# Tuning a nanobody against a ribonuclease P protein

The target is the ribonuclease P protein component of an Acidobacteriota bacterium.

Target sequence: MKPQKLRNSKQFRRVYDHGKRFHAPYFSIFFLSNEEAVQRIGITVTRKIGSAVVRNRCKRRLREIIKQYFPAVTGDCEWEKIGLDMVINVRSSFIDSSFDELKKSFSKVVDRYYLSVFDEQQKKAVNEECE

Starting nanobody (numbered sequentially along the chain): QVQLQESGGGLVQPGGSLRLSCSASGSTSNIYTMGWYRQALGKQRELVANINIGGRINYIDSVKGRFTISRDNAKNMVYLQMNSLKPEDTAVYFCNAISLRRGYGFYTKRYWGQGTQVTVSS

Here is the predicted structure of the unmutated complex.
Amino acid sequence: MKPQKLRNSKQFRRVYDHGKRFHAPYFSIFFLSNEEAVQRIGITVTRKIGSAVVRNRCKRRLREIIKQYFPAVTGDCEWEKIGLDMVINVRSSFIDSSFDELKKSFSKVVDRYYLSVFDEQQKKAVNEECE
Amino acid sequence: QVQLQESGGGLVQPGGSLRLSCSASGSTSNIYTMGWYRQALGKQRELVANINIGGRINYIDSVKGRFTISRDNAKNMVYLQMNSLKPEDTAVYFCNAISLRRGYGFYTKRYWGQGTQVTVSS
Repeated sequence: MKPQKLRNSKQFRRVYDHGKRFHAPYFSIFFLSNEEAVQRIGITVTRKIGSAVVRNRCKRRLREIIKQYFPAVTGDCEWEKIGLDMVINVRSSFIDSSFDELKKSFSKVVDRYYLSVFDEQQKKAVNEECE
Repeated sequence: QVQLQESGGGLVQPGGSLRLSCSASGSTSNIYTMGWYRQALGKQRELVANINIGGRINYIDSVKGRFTISRDNAKNMVYLQMNSLKPEDTAVYFCNAISLRRGYGFYTKRYWGQGTQVTVSS
């Protein structure tokens, strides 16, 4: 499933206001689960990071990492029913880091958040049958 | 790619005990959750207990305090110790495993055993 983009300031604000913030070596990510089983991603690269050329390179590399993280899946596998909105803030340490290291770090943080939501949904599924 | 084999079912008197075992084989490295479901005659399959690779456990309320789930990650085994058994626990018990794909999105695949009968009758 190809992720959608966060499109406007209202969507970004909702993630900042209600999401959980995770710090990683190369980026800071706010995560907010959603009820729509879709993946929405916003990228921020502030002027503190560098010139327009540097910022555009960071965006391009991060978009490729995101693309590789969300590949198309076929066969017996199913998409996890967890929807996520995330805002990714690039840190200066991102600029000179290798693609493989950035990809590994991104996957580790995002996998951990998905797992935490998955585990909570498994707990809630047991309890919701008491409604 | 993952095969699950249950054992330990049988006939037992009310108040008795049984220990179910489930062995996972095949492509087991991505298994995250293992657990037990049960299906009584004429009813839908229901979760009984699960345990993730980190040891986090969930039980349905009707078995709390009587059933204990445990897991041996090195042997790819999951166990269900069932104490103080009641006629209402009579069902076919199915082992379940959920594999997750790591580092490439969050996708799941569920695997099921063939089931083992547990009968609690005087």

All structures and mutation effects here are inferred from computer predictions, not measured.

## 1. Binder positions 56, 98 and 101

The starting design, our first reference, receives aspartate in place of Arg56 (CDR2), and leucine in place of Ile98 and serine in place of Arg101 (CDR3). Arg56 forms a salt bridge with the target's Asp119, Ile98 rests on its Phe118, and Arg101 grazes its Pro71 and Val73.

The model predicts greatly impaired binding, so the reference stays. No reliable pose emerges. Repulsion between the new aspartate and the target's Asp119 is plausible, but the mutations cannot be separated.

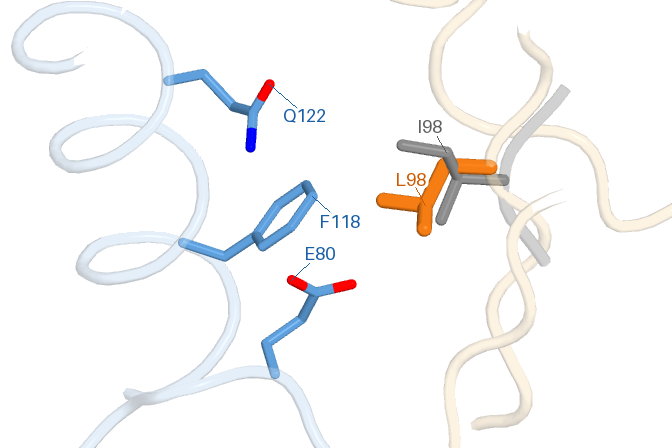
Leucine in place of Ile98 near target Glu80, Phe118 and Gln122, with the old side chain gray, the new one orange and target residues blue. In every panel, a dashed line is a polar contact in that particular model; the text goes by what most predictions agree on, which may be fewer bonds.

## 2. Binder position 104

Next comes aspartate in place of Tyr104, a CDR3 residue lying against the target's Pro71.

Predicted binding comes out stronger, and this becomes the reference. Asp104 forms a salt bridge with target Lys81, hydrogen bonds to Thr74 and the Met1 backbone, and backbone bonds with Pro71 and Val73. Binder Tyr107 also reaches target Thr74 and Gly75. A short polar side chain probably lets the loop settle closer than the ring does.

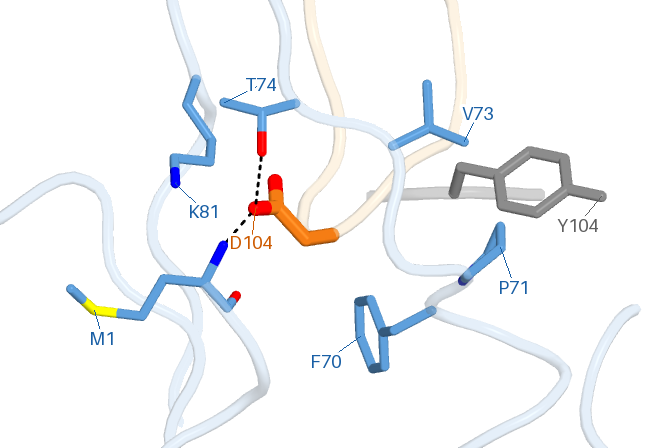
Aspartate in place of Tyr104 among target Met1, Pro71, Val73, Thr74 and Lys81, with the old binder overlaid on the new pose.

## 3. Binder positions 33, 58 and 103

This step puts aspartate in place of Thr33 (CDR1), threonine in place of Asn58 (CDR2) and alanine in place of Gly103 (CDR3). Thr33 brushes target Phe118, Asn58 meets target Val126, and Gly103 skims the target's Tyr69 to Val73 stretch.

The computed change in binding is a decrease, and the mutations are dropped. Asp33 and Thr58 find no lasting partner, Ala103 makes only glancing contact, and binder Asp104 loses its salt bridge. These losses may account for the decline together.

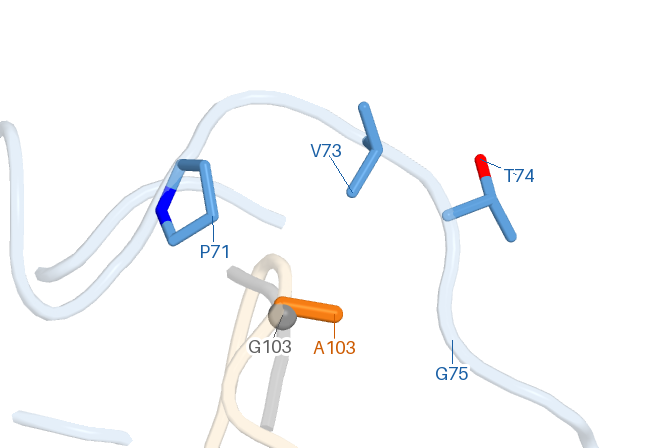
Alanine in place of Gly103 beside target Pro71, Val73, Thr74 and Gly75.

## 4. Binder positions 106 and 110

CDR3 takes valine in place of Phe106 and asparagine in place of Arg110. Phe106 bonds backbone to backbone with target Ile82 and nestles against Ile82, Tyr114 and Leu115. Arg110 just reaches target Gln122.

The variant loses predicted affinity and is set aside. Val106 keeps the backbone bond but packs only against target Tyr114, while Asn110 has no steady contact. Valine is probably too small for this hydrophobic site, though it is not tested alone.

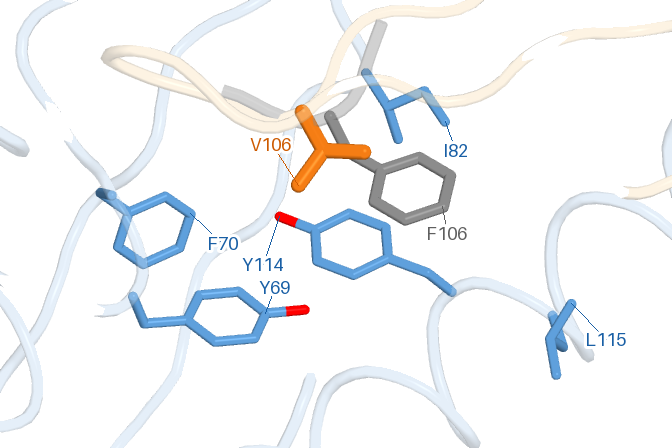
Valine in place of Phe106 near target Ile82, Tyr114 and Leu115.

## 5. Binder position 33

Here we have glutamate in place of Thr33, which lightly touches target Phe118.

The modelled interface is plausibly less stable, and the reference stands. Glu33 brings its negative charge close to target Asp119. Repulsion likely outweighs the contacts gained elsewhere, which also fits the decline with aspartate in step 3.

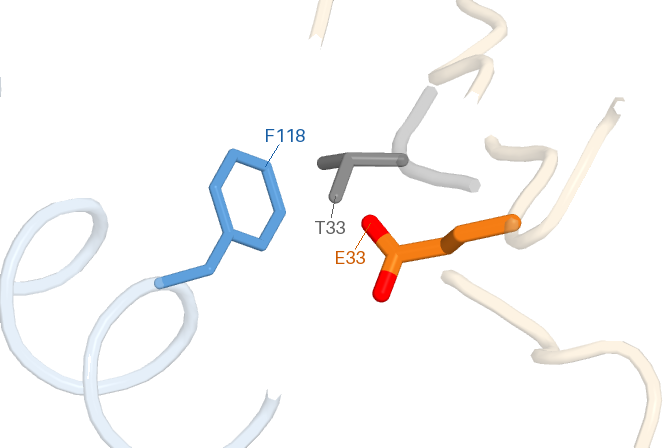
Glutamate in place of Thr33 beside target Phe118.

## 6. Binder position 108

CDR3 receives leucine in place of Thr108, which pairs its backbone with target Glu80 and leans on Phe118.

The model reports much poorer binding, so threonine stays. Leu108 keeps those contacts and adds packing with target Glu80 and Ile82, while binder Tyr32 slips off target Asp119, and binder Leu47 and Asn58 off target Val126. The contacts do not readily explain so large a drop.

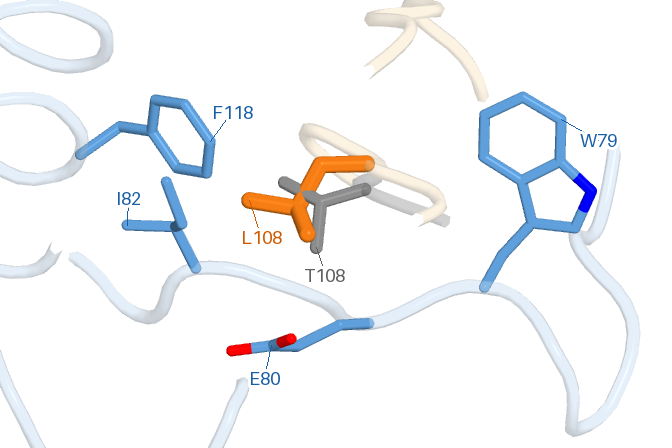
Leucine in place of Thr108 among target Trp79, Glu80, Ile82 and Phe118.

## 7. Binder positions 98 and 108

Now we try alanine in place of Ile98 and tyrosine in place of Thr108. Both old side chains touch target Phe118.

Computed binding is stronger than for the reference, and both mutations are carried forward. Ala98 still meets target Phe118. Tyr108 keeps the backbone pairing, packs against target Glu80, Ile82 and Phe118, and hydrogen bonds to Glu80 and Gln121. Binder Tyr32 loses target Asp119, but framework Tyr37 gains target Gln122 and Val126.

Unlike leucine, tyrosine offers a polar tip as well as packing, and alanine may make room for it. Neither mutation can be credited alone.

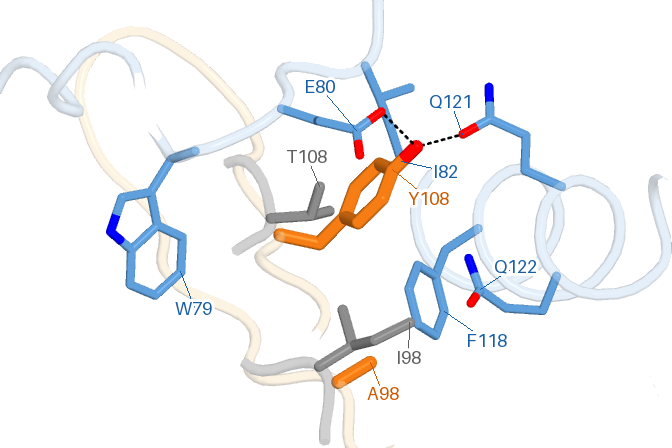
Tyrosine in place of Thr108 and alanine in place of Ile98, near target Glu80, Ile82, Phe118 and Gln121.

## 8. Binder positions 33, 101 and 108

The mutations are alanine in place of Thr33, leucine in place of Arg101 and arginine in place of Tyr108. Thr33 grazes target Phe118, Arg101 now lies on target Trp79, and Tyr108 makes the contacts just described.

The predicted change in binding is a large decrease, and the reference holds. Leu101 retains target Trp79, and Ala33 only brushes Gln122. Arg108 forms a salt bridge with target Glu80 but gives up Phe118 and Gln121, and binder Ala98 also leaves Phe118. The charge pair may be a poor trade for that packing.

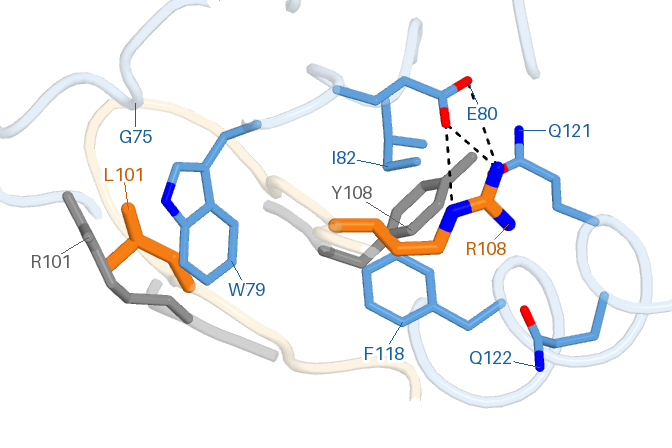
Arginine in place of Tyr108 and leucine in place of Arg101, with target Trp79, Glu80, Ile82 and Phe118.

## 9. Binder positions 99, 102 and 105

CDR3 takes aspartate in place of Ser99, isoleucine in place of Arg102 and arginine in place of Gly105. Ser99 touches target Trp79, Arg102 lies on target Tyr69 and pairs with Asp111, and Gly105 skims target Gln39, Phe70 and Lys81.

This variant loses much of its modelled affinity and is discarded. Asp99 keeps target Trp79, while Ile102 hardly reaches the target and Arg105 takes over its Tyr69 and Asp111. Making these contacts from a former glycine position may distort the loop.

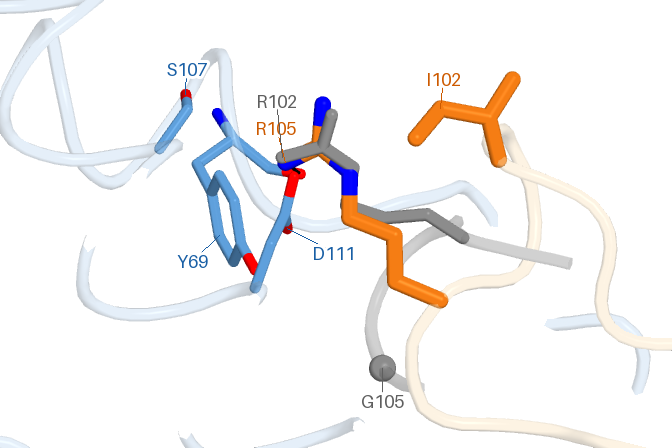
Arginine in place of Gly105 and isoleucine in place of Arg102 near target Tyr69 and Asp111, with the old binder overlaid on the new pose.

## 10. Binder position 106

Consider tyrosine in place of Phe106, the ring against target Ile82, Tyr114 and Leu115.

The predicted interface is about as stable as before, and the reference is unchanged. Tyr106 keeps the backbone bond and target Tyr114, and gains a hydrogen bond to Asp111. It gives up packing on target Ile82 and Leu115, and binder Asp104 loses backbone bonds. Gains and losses seem to cancel.

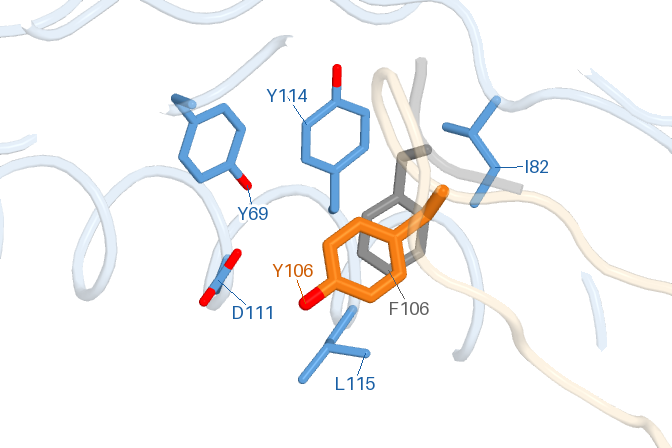
Tyrosine in place of Phe106 among target Ile82, Asp111, Tyr114 and Leu115.

## 11. Binder positions 101, 107 and 108

This step uses glutamate in place of Arg101, arginine in place of Tyr107 and lysine in place of Tyr108. Arg101 touches target Trp79, Tyr107 spans target Gly75, Trp79 and Lys81, and Tyr108 covers target Glu80, Ile82 and Phe118.

The model indicates impaired binding, so none is kept. Glu101 still meets target Trp79, but Arg107 loses Gly75. Lys108 gains a salt bridge with target Glu80 and loses Ile82. As in step 8, charge may not replace a ring well, though other mutations again cloud the comparison.

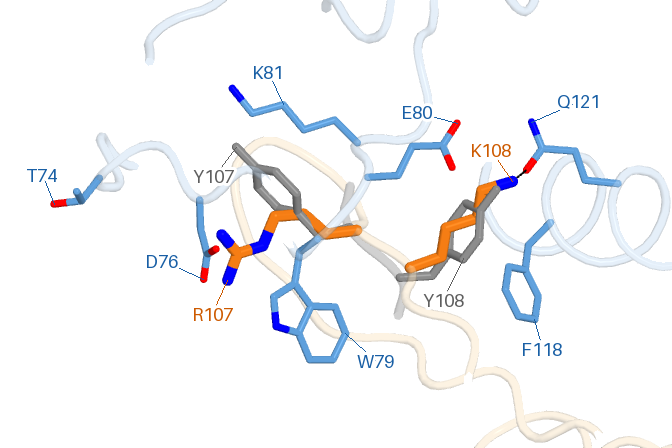
Lysine in place of Tyr108 and arginine in place of Tyr107, along target Trp79, Glu80, Lys81 and Phe118.

## 12. Binder positions 32, 104 and 106

We combine asparagine in place of Tyr32 (CDR1), serine in place of Asp104 and tyrosine in place of Phe106. Tyr32 rests on target Leu115 and Phe118, Asp104 holds its polar network from step 2, and Phe106 occupies the site by target Tyr114.

Binding is predicted to come out stronger, giving a new reference. Asn32 keeps target Phe118, Ser104 meets Phe70 and bonds to the Pro71 backbone, and Tyr106 again bonds to Asp111. Binder Thr33 settles on target Phe118, and binder Asn50 and Ala98 engage target Gln122, although Tyr108 loses its bond to Gln121.

Tyr106 alone is neutral in step 10, so the gain probably needs at least one of the other mutations. The salt bridge at 104 appears dispensable here.

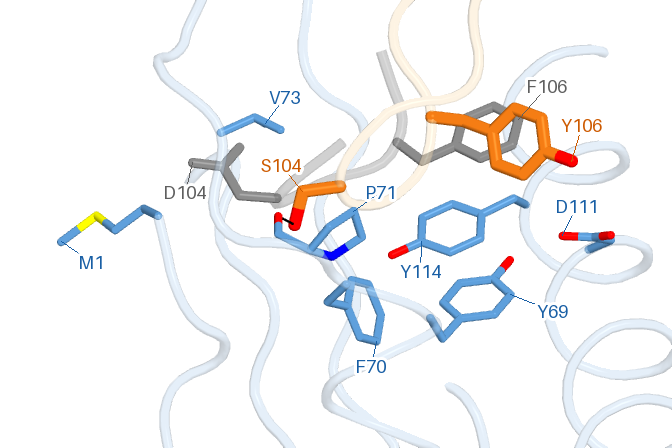
Tyrosine in place of Phe106 and serine in place of Asp104, near target Phe70, Pro71, Asp111 and Tyr114.

## 13. Binder position 101

Take isoleucine in place of Arg101, which now forms a salt bridge with target Asp76 while lying on Trp79.

The computed change in binding is essentially none, and arginine is retained. Ile101 keeps the packing without the salt bridge, suggesting that the charge pair adds little.

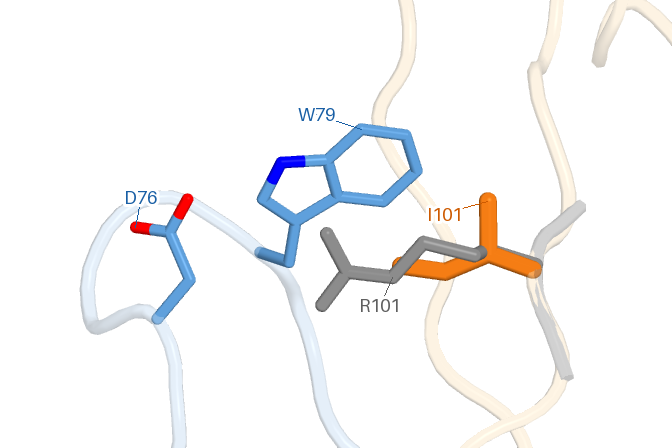
Isoleucine in place of Arg101 beside target Asp76 and Trp79.

## 14. Binder position 101 again

Now it is tyrosine in place of Arg101, the partner of target Asp76 and Trp79.

The variant roughly keeps its predicted affinity, and the reference remains. Tyr101 also rests on target Trp79, a contact that quite different side chains can apparently supply.

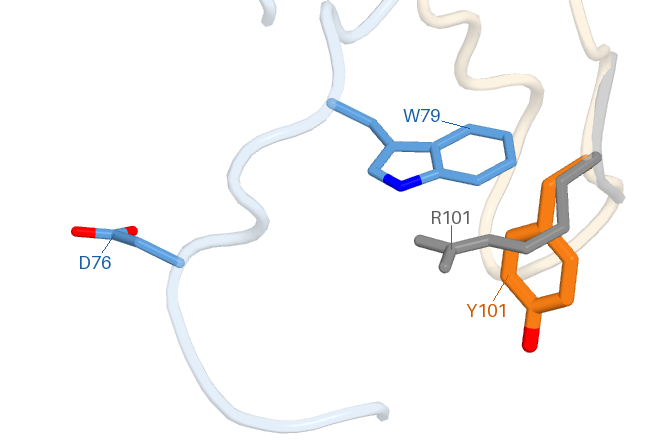
Tyrosine in place of Arg101 beside target Asp76 and Trp79.

## 15. Binder positions 100 and 106

CDR3 receives valine in place of Leu100 and arginine in place of Tyr106. Leu100 touches target Leu115 and Phe118, while Tyr106 engages target Asp111 and Tyr114.

The modelled interface is plausibly far less stable, and both are dropped. The shorter Val100 loses target Leu115. Arg106 meets target Phe70 and Tyr114 but makes no bond to Asp111, despite the opposite charge. Poorer filling of this hydrophobic surface by either mutation could be responsible.

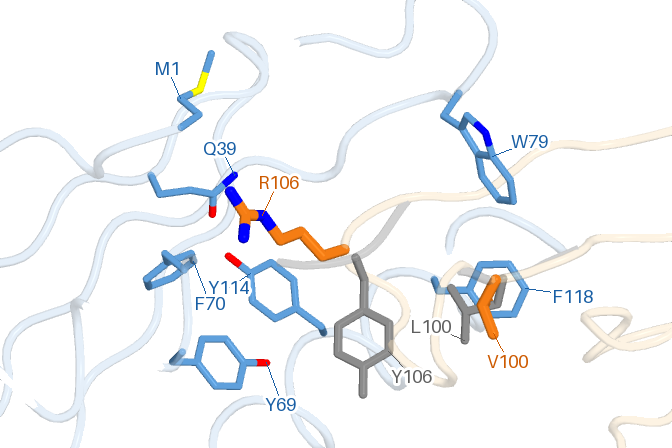
Arginine in place of Tyr106 and valine in place of Leu100, near target Phe70, Tyr114 and Phe118.

## 16. Binder positions 33, 58 and 102

Here we place tyrosine in place of Thr33, serine in place of Asn58 and serine in place of Arg102. Thr33 sits on target Phe118, Asn58 grazes target Lys123, and Arg102 lies against target Tyr69 and bonds to its backbone.

The model predicts severely impaired binding, and the reference stays. Tyr33 adds target Gln122 and a hydrogen bond to Asp119, while Ser58 changes little. Ser102 has no steady contact, and binder Ala98 loses target Gln122. Losing the arginine or crowding by the new ring could each contribute.

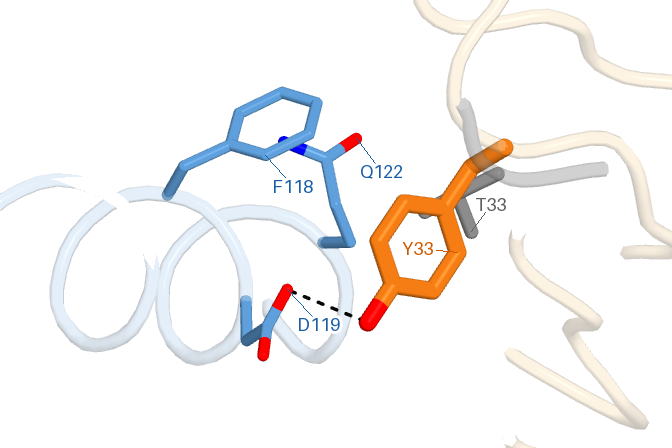
Tyrosine in place of Thr33 against target Phe118, Asp119 and Gln122.

## What this target wants

The best design comes from step 12, with a confidently modelled interface and far better predicted binding than the start. It carries Asn32, Ala98, Ser104, Tyr106 and Tyr108.

Final sequence: QVQLQESGGGLVQPGGSLRLSCSASGSTSNINTMGWYRQALGKQRELVANINIGGRINYIDSVKGRFTISRDNAKNMVYLQMNSLKPEDTAVYFCNAASLRRGSGYYYKRYWGQGTQVTVSS

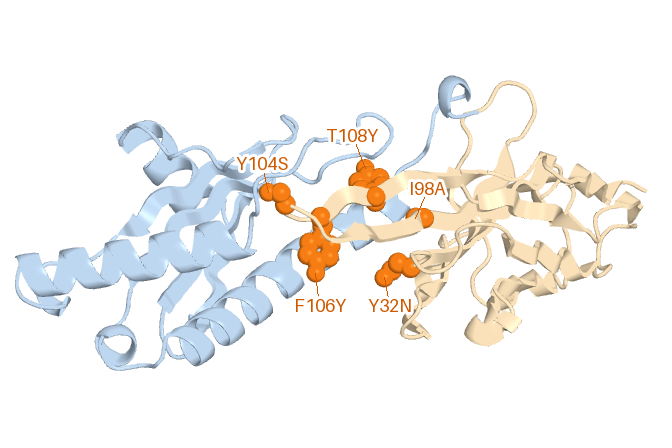
The final complex, with the target pale blue, the binder pale orange and side chains that differ from the start as orange spheres.

The predictions favor a CDR3 whose backbone pairs with target Glu80 and Ile82 through positions 108 and 106. They favor phenylalanine or tyrosine at 106, against target Tyr114, and tyrosine at 108 together with alanine at 98, around target Phe118. Position 104 suits a small polar residue near target Pro71. Position 101 accepts arginine, isoleucine or tyrosine against target Trp79.

On evidence from combined mutations only, the predictions also favor keeping binder Arg56 by target Asp119, Leu100 on target Leu115 and Phe118, Arg102 on target Tyr69, and Tyr107 on target Trp79. Binder Tyr37 and Asn50 support the interface at target Gln122.

The clearest things to avoid are an acid at binder position 33, near target Asp119, and leucine at 108, at least while Ile98 is present. Designs that exchange the rings at 106 or 108 for valine or a positive charge also fare worse in the predictions, even when a new salt bridge forms.